Student: The target is Protein C-ets-1-like, from Bilateria, possibly just one domain of it.

Target sequence: MTEALKASFASWEKEQIRLNIVKDPRQWSESNVAQWLCWAIREFSLEGVTLHQFYMRGKDICSMGKESFLARAPPFMGDILWEHLEILQKGK

Starting binder: SIREQIAQLKRSYRNLERFQDKLYERLAAAQRGGSAEARREARYLEEQLESLADHLERLAVKIRSLEAAAQ

Predicted starting complex, target first:
Amino acid sequence: MTEALKASFASWEKEQIRLNIVKDPRQWSESNVAQWLCWAIREFSLEGVTLHQFYMRGKDICSMGKESFLARAPPFMGDILWEHLEILQKGK
Amino acid sequence: SIREQIAQLKRSYRNLERFQDKLYERLAAAQRGGSAEARREARYLEEQLESLADHLERLAVKIRSLEAAAQ
């Protein structure tokens, strides 16, 4: 799964550095989460994902669990976003 | 710019096609399973693939439209 989206996830790393957002998504503010969602919407040309669906801290998003997260997002888009969050939590 | 927009949409399209290939691989594996869990996974993946196919079609239309506008 990860390999298919590797180039896109590298694009986030550049954006994260540019915006001075910490690497660990559990430490993201509501604003950082919004910035991450804006990046994802642009990167994958997503539709039906809106900032108010995830207006919360990164701590809250990361702790809600996969099923709850996927239920909030449109089909396939939640899987992409959740996989990214899992990778970010494991990586440095 | 229109050219940058087209380039981004084409990158999105290619990356999502690779993701689609992975979902089809998972679906094939789930369809070989006989458990209730495997059947639920297959139904879930079919829903994801249907939505993804619709999305890819809309991207293709959008790319063609922007390419025409850029002529």
């Amino acid at each position: 799964m990860t390999e298919a989206l590797k180039a896109s996830f590298a694009s986030w790393e550049k954006e994260q550095i540019r915006l001075n957002i910490v690497k660990d998504p559990r430490q993201w503010s509501e604003s950082n989460v919004a910035q991450w969602l804006c990046w994802a919407i642009r990167e994958f040309s997503l539709e039906g994902v809106t900032l108010h669906q995830f207006y919360m801290r990164g701590k809250d998003i990361c702790s809600m669990g996969k099923e709850s997260f996927l239920a909030r997002a449109p089909p396939f888009m939640g899987d992409i976003l959740w996989e990214h969050l899992e990778i970010l939590q494991k990586g440095k | 710019s229109i050219r940058e927009q087209i380039a981004q949409l084409k990158r999105s399209y290619r990356n999502l096609e690779r993701f689609q290939d992975k979902l089809y691989e998972r679906l094939a594996a789930a369809q070989r399973g006989g458990s209730a869990e495997a059947r639920r996974e297959a139904r879930y993946l079919e829903e994801q693939l249907e939505s993804l196919a619709d999305h890819l079609e809309r991207l293709a239309v959008k790319i063609r439209s922007l390419e025409a506008a850029a002529q």

Tutor: All structures and changes in binding discussed here are computed predictions, not measurements.

Student: What happens with S12V/F19R in the binder's first helix?

Tutor: The modelled interface deteriorates sharply, and the mutant cannot be placed reliably on the target. In the parent sequence, S12 hydrogen-bonds to the target's S45 and E43 backbone and rests against its F44, while F19 lies on the target's L5 and I80. Valine has no hydroxyl, and arginine brings charge to a greasy patch, so either swap could be responsible.

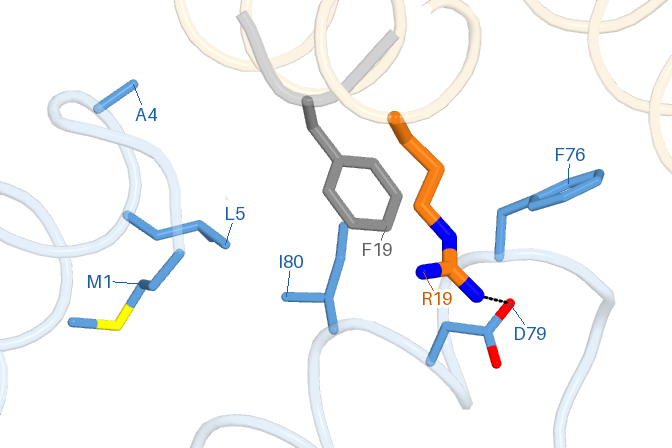
F19R near the target's L5, F76 and I80, with the old side chain gray, the new one orange and target residues blue. Throughout, dashed lines are the polar contacts of just the one model drawn; some don't hold up in repeat predictions, and the text doesn't count them.

Student: How about Q8V/H55M?

Tutor: This is expected to be a much weaker binder, again without a dependable placement. The binder's Q8 hydrogen-bonds to the target's E43 backbone. H55, on the second helix, bonds to the target's S45 backbone and nestles against its L46, E47 and F76. Neither replacement side chain can donate such a bond, which may explain the loss.

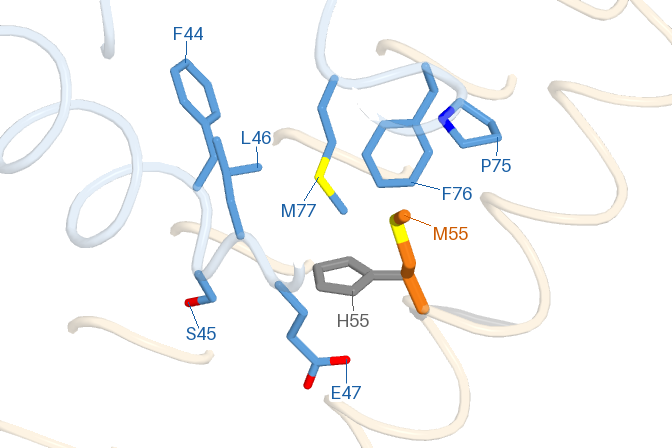
H55M, overlaid on the earlier design's pose, near the target's S45, L46, E47 and F76.

Student: And N15V/R58E?

Tutor: The modelled interface is essentially unchanged, so the parent sequence stays. Binder position 15 trades a hydrogen bond to the target's S8 for nonpolar contact with its F44. Reversing the charge at 58 breaks a salt bridge to the target's E47, but the binder's K62 takes over that partner, and its R26 pairs with the target's D79. The gains and losses plausibly cancel.

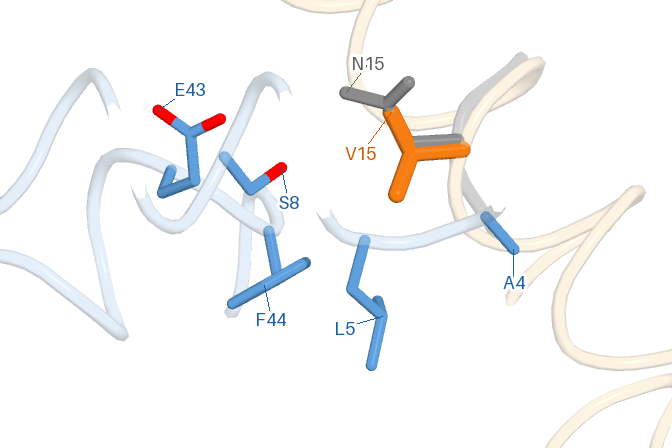
N15V beside the target's S8, E43 and F44.

Student: What does Y44F/L59F do in the second helix?

Tutor: It makes the modelled interface deteriorate severely. The binder's Y44 hydrogen-bonds to the target's D79, whereas phenylalanine, lacking the hydroxyl, only grazes it. At binder position 59, leucine just brushes the target's S45; the larger ring presses on its F44 and S45, and the binder's S12 loses contact with F44. The missing bond, crowding or both may be at fault.

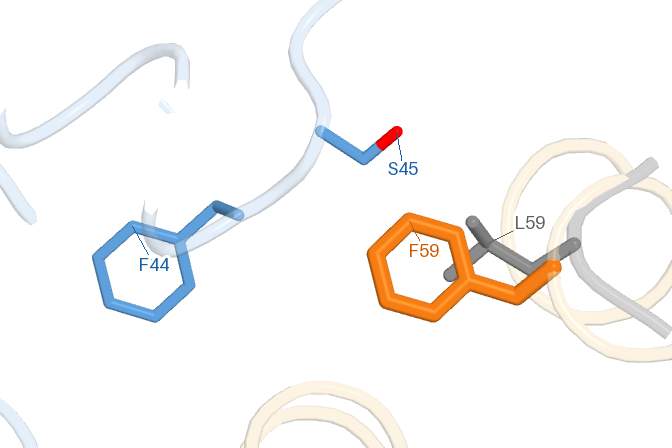
L59F next to the target's F44 and S45.

Student: Where does L23Q/L52Q leave things?

Tutor: Predicted binding is about level, and neither swap is kept. The binder's Q52 leans on the target's F76 as leucine did, while position 23 goes from no lasting contact to skimming the target's F76 and D79. The binder's R11 and N15 gain polar contacts with the target's E43, but its Q8 and Q48 lose their bonds to the target backbone. Neutral polar side chains seem tolerable at 23 and 52.

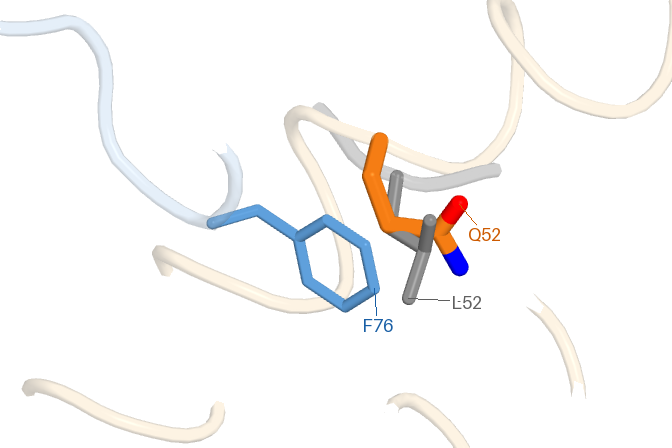
L52Q alongside the target's F76.

Student: What about F19I/H55F?

Tutor: A far weaker binder is expected, with no trustworthy bound arrangement. Isoleucine is still hydrophobic, but may not span the target's L5 and I80 as the binder's F19 does. Phenylalanine keeps a ring at binder position 55 yet cannot hydrogen-bond to the target's S45 backbone. The two effects cannot be separated here.

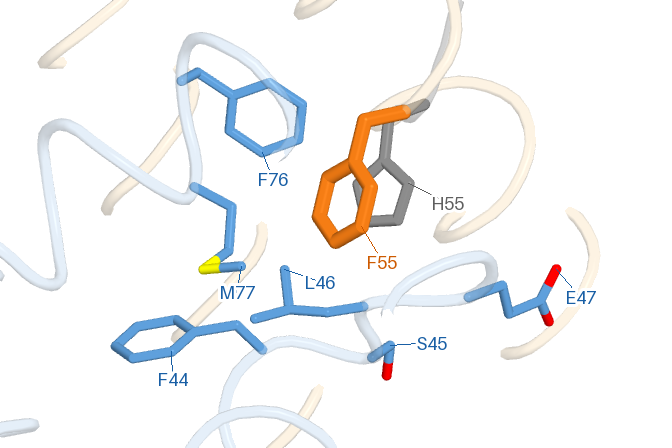
H55F among the target's S45, L46, E47 and F76.

Student: How does S12R/N15Y fare?

Tutor: The modelled interface deteriorates drastically, leaving no convincing fit. The binder's small S12 sits close against the target's E43, F44 and S45, and N15, a helical turn away, bonds to the target's S8. I infer that there is too little room for one or both of these bulky replacements.

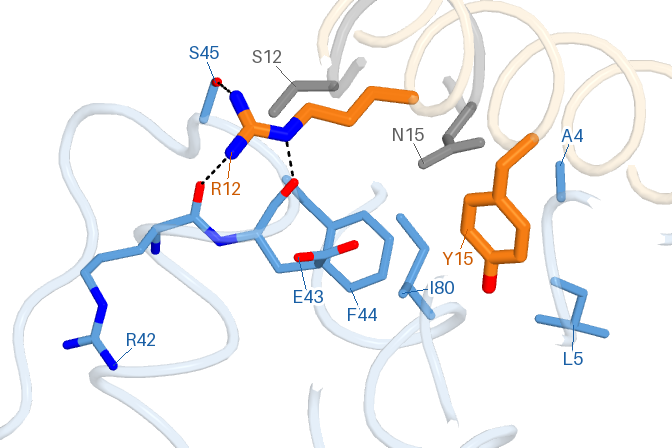
S12R and N15Y near the target's L5, E43, F44 and S45.

Student: What comes of Q8N/R18A?

Tutor: The modelled interface improves, and this mutant becomes the parent sequence. The binder's shorter N8 gives up the bond to the target's E43 backbone, and A18 touches the target's T2 where arginine lay on its A4. Meanwhile, the binder's R11 forms a salt bridge with the target's E43, N15 hydrogen-bonds to that same residue, and S12 gains a bond to the target's S45 backbone. Trimming these side chains may let the first helix settle better, though neither swap can be credited alone.

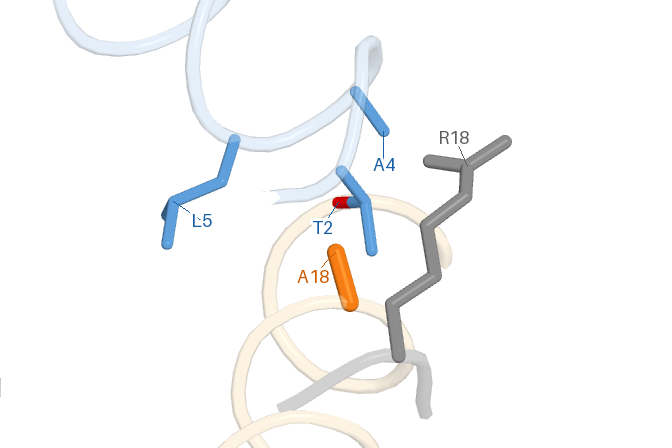
R18A beside the target's T2, A4 and L5.

Student: On that background, what about R14L/Y44A?

Tutor: Expect a much weaker binder. Binder position 14 only grazes the target's A4, whether arginine or leucine. Alanine at 44, however, loses both the hydrogen bond and the packing that tyrosine offers the target's D79. The binder's S12 and Q48 also lose bonds to the target backbone. Together with Y44F, this suggests the tyrosine matters, although each mutant carries a second swap.

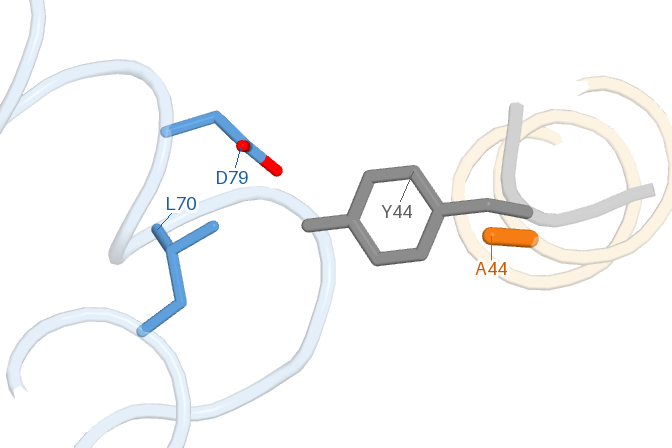
Y44A near the target's L70 and D79.

Student: And A18Y/L52E?

Tutor: The modelled interface deteriorates. The binder's Y18 keeps contact with the target's T2, reaches its L5 and hydrogen-bonds to its E83. But the binder's S12 loses its bond to the target's S45 backbone, N15 lets go of the target's E43, and L16 leaves the target's F44, so the large ring may be shifting the helix. The binder's E52 still touches the target's F76, though a charge there may be less welcome than the neutral glutamine was.

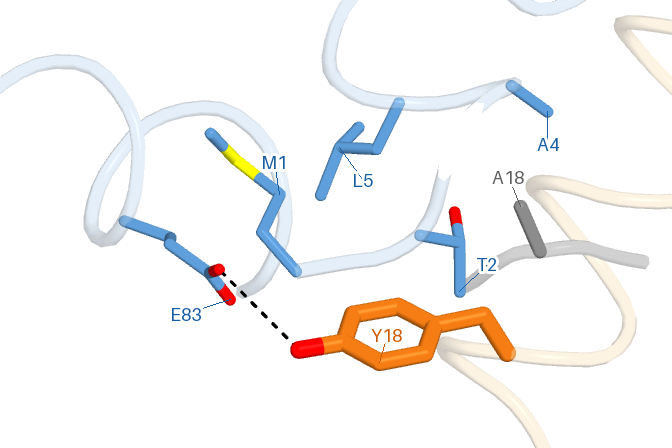
A18Y with the target's T2, L5 and E83.

Student: What is the outcome for R14V/Q48M?

Tutor: The mutant is expected to bind far more weakly. The binder's M48 still lies on the target's P75 and F76 and adds contact with D79, but it lacks glutamine's hydrogen bond to the F76 backbone. The binder's V14 loses a faint contact with the target's A4, and valine is a poor helix former. S12 and N15 of the binder also lose bonds to the target's S45 and E43, respectively. New packing apparently does not repay these losses.

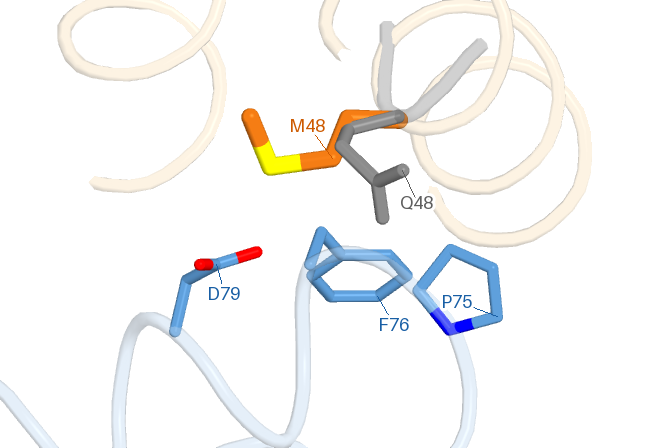
Q48M against the target's P75, F76 and D79.

Student: How does A18D/A70V compare?

Tutor: It comes out as a weaker predicted binder. The binder's D18 touches the target's A4 instead of T2, while position 70 stays clear of the target. The binder's S12 again loses its bond to the target's S45 backbone, and N15 and K22 lose packing on the target's F44 and E83, respectively. Aspartate may suit a helix and these uncharged neighbours less well than alanine, but an indirect effect of valine remains possible.

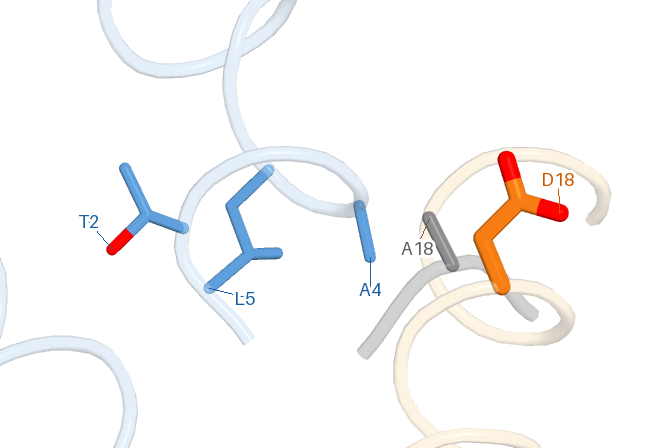
A18D near the target's T2, A4 and L5.

Student: What about R26W/L59H?

Tutor: The modelled interface deteriorates greatly, and no reliable placement emerges. The binder's R26 sits near the target's K66, so removing its charge might relieve repulsion, but tryptophan is bulky and the target's acidic D79 and E83 are also nearby. Histidine replaces the binder's L59, which rests on the target's S45. As with L59F, a ring may fit poorly there, though the cause is unresolved.

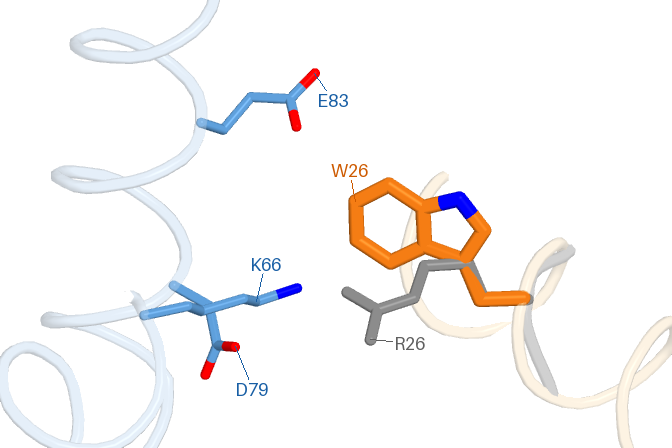
R26W, overlaid on the earlier design's pose, near the target's K66, D79 and E83.

Student: And S12L/A18Y?

Tutor: This is expected to be a far weaker binder. The binder's L12 keeps contact with the target's F44 but forfeits serine's hydrogen bonds to the target's R42, E43 and S45. The binder's Y18 again covers the target's T2 and L5. The drop exceeds that of A18Y/L52E, and valine and arginine at 12 also appear in much weaker mutants, so serine's small size and hydroxyl probably matter.

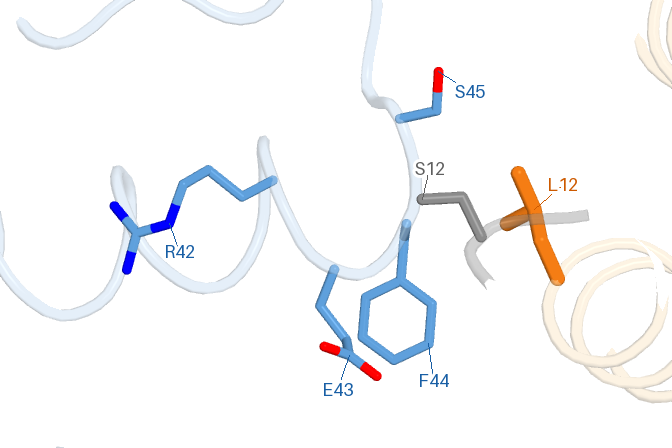
S12L beside the target's R42, E43, F44 and S45.

Student: What does Q31R/H55Y give?

Tutor: A stronger binder is expected, and both swaps enter the parent sequence. The binder's Y55 preserves histidine's bond to the target's S45 backbone, adds one to the E47 backbone, and extends its packing from the target's E47 and F76 to M77. The binder's K62 replaces R58 as the salt-bridge partner of the target's E47. Binder position 31 makes no lasting contact either way, so tyrosine is the likelier cause. Unlike methionine or phenylalanine, it combines a ring with a hydrogen-bond donor.

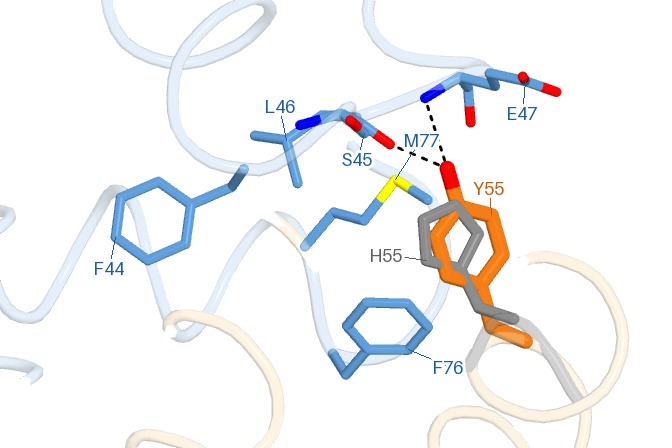
H55Y among the target's S45, E47, F76 and M77.

Student: What happens with K22F/S51A?

Tutor: The modelled interface improves, so these swaps are carried forward. The binder's F22 gives up lysine's salt bridge with the target's E83 but still lies against it, and also reaches the target's L5. The binder's F19 gains contact with L5 too, and its R26 now pairs with E83, although N15 loses a bond to the target's E43. The binder's A51 touches the target's F76 as serine did, and alanine favors helices. Better nonpolar coverage with a replacement salt bridge may explain the gain, but the swaps' shares are unknown.

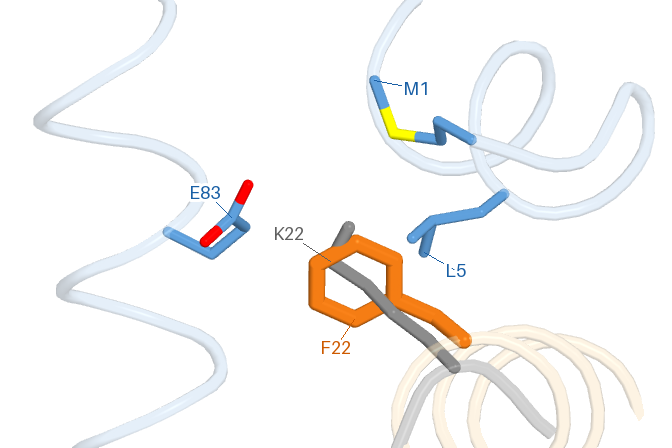
K22F near the target's M1, L5 and E83.

Student: Which design is best overall?

Tutor: The one carrying Q8N/R18A/K22F/Q31R/S51A/H55Y. It has a confidently modelled interface and is expected to be a much stronger binder than the starting design.

Final sequence: SIREQIANLKRSYRNLEAFQDFLYERLAAARRGGSAEARREARYLEEQLEALADYLERLAVKIRSLEAAAQ

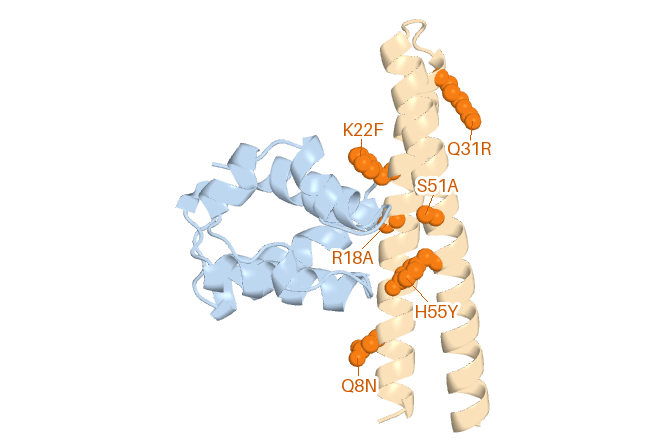
The whole final complex, with the target pale blue, the binder pale orange and side chains that differ from the start as orange spheres.

Student: So what does this target want from a binder?

Tutor: The predictions favor hydrogen bonds to exposed target backbone, flanked by nonpolar packing, though paired swaps make each assignment tentative. For the target's stretch from R42 to E47, they favor a small serine at binder position 12 and a hydrogen-bonding ring at 55, preferably tyrosine. The binder's N15 and L16 cover the target's F44.

Around the target's L5 and I80, phenylalanines at binder positions 19 and 22 are favored, with a small alanine at 18. The target's F76 takes a backbone bond from the binder's Q48 and packing from A51, L52 and Y55, while the target's D79 pairs with the binder's Y44. Positive side chains at binder positions 11, 26 and 62 meet the target's E43, E83 and E47, respectively, although such salt bridges can change partners.

The predictions argue against bulk at binder position 12, rings at 59, tyrosine or aspartate at 18, replacing F19, and giving up the hydrogen-bonding side chains at 44, 48 or 55.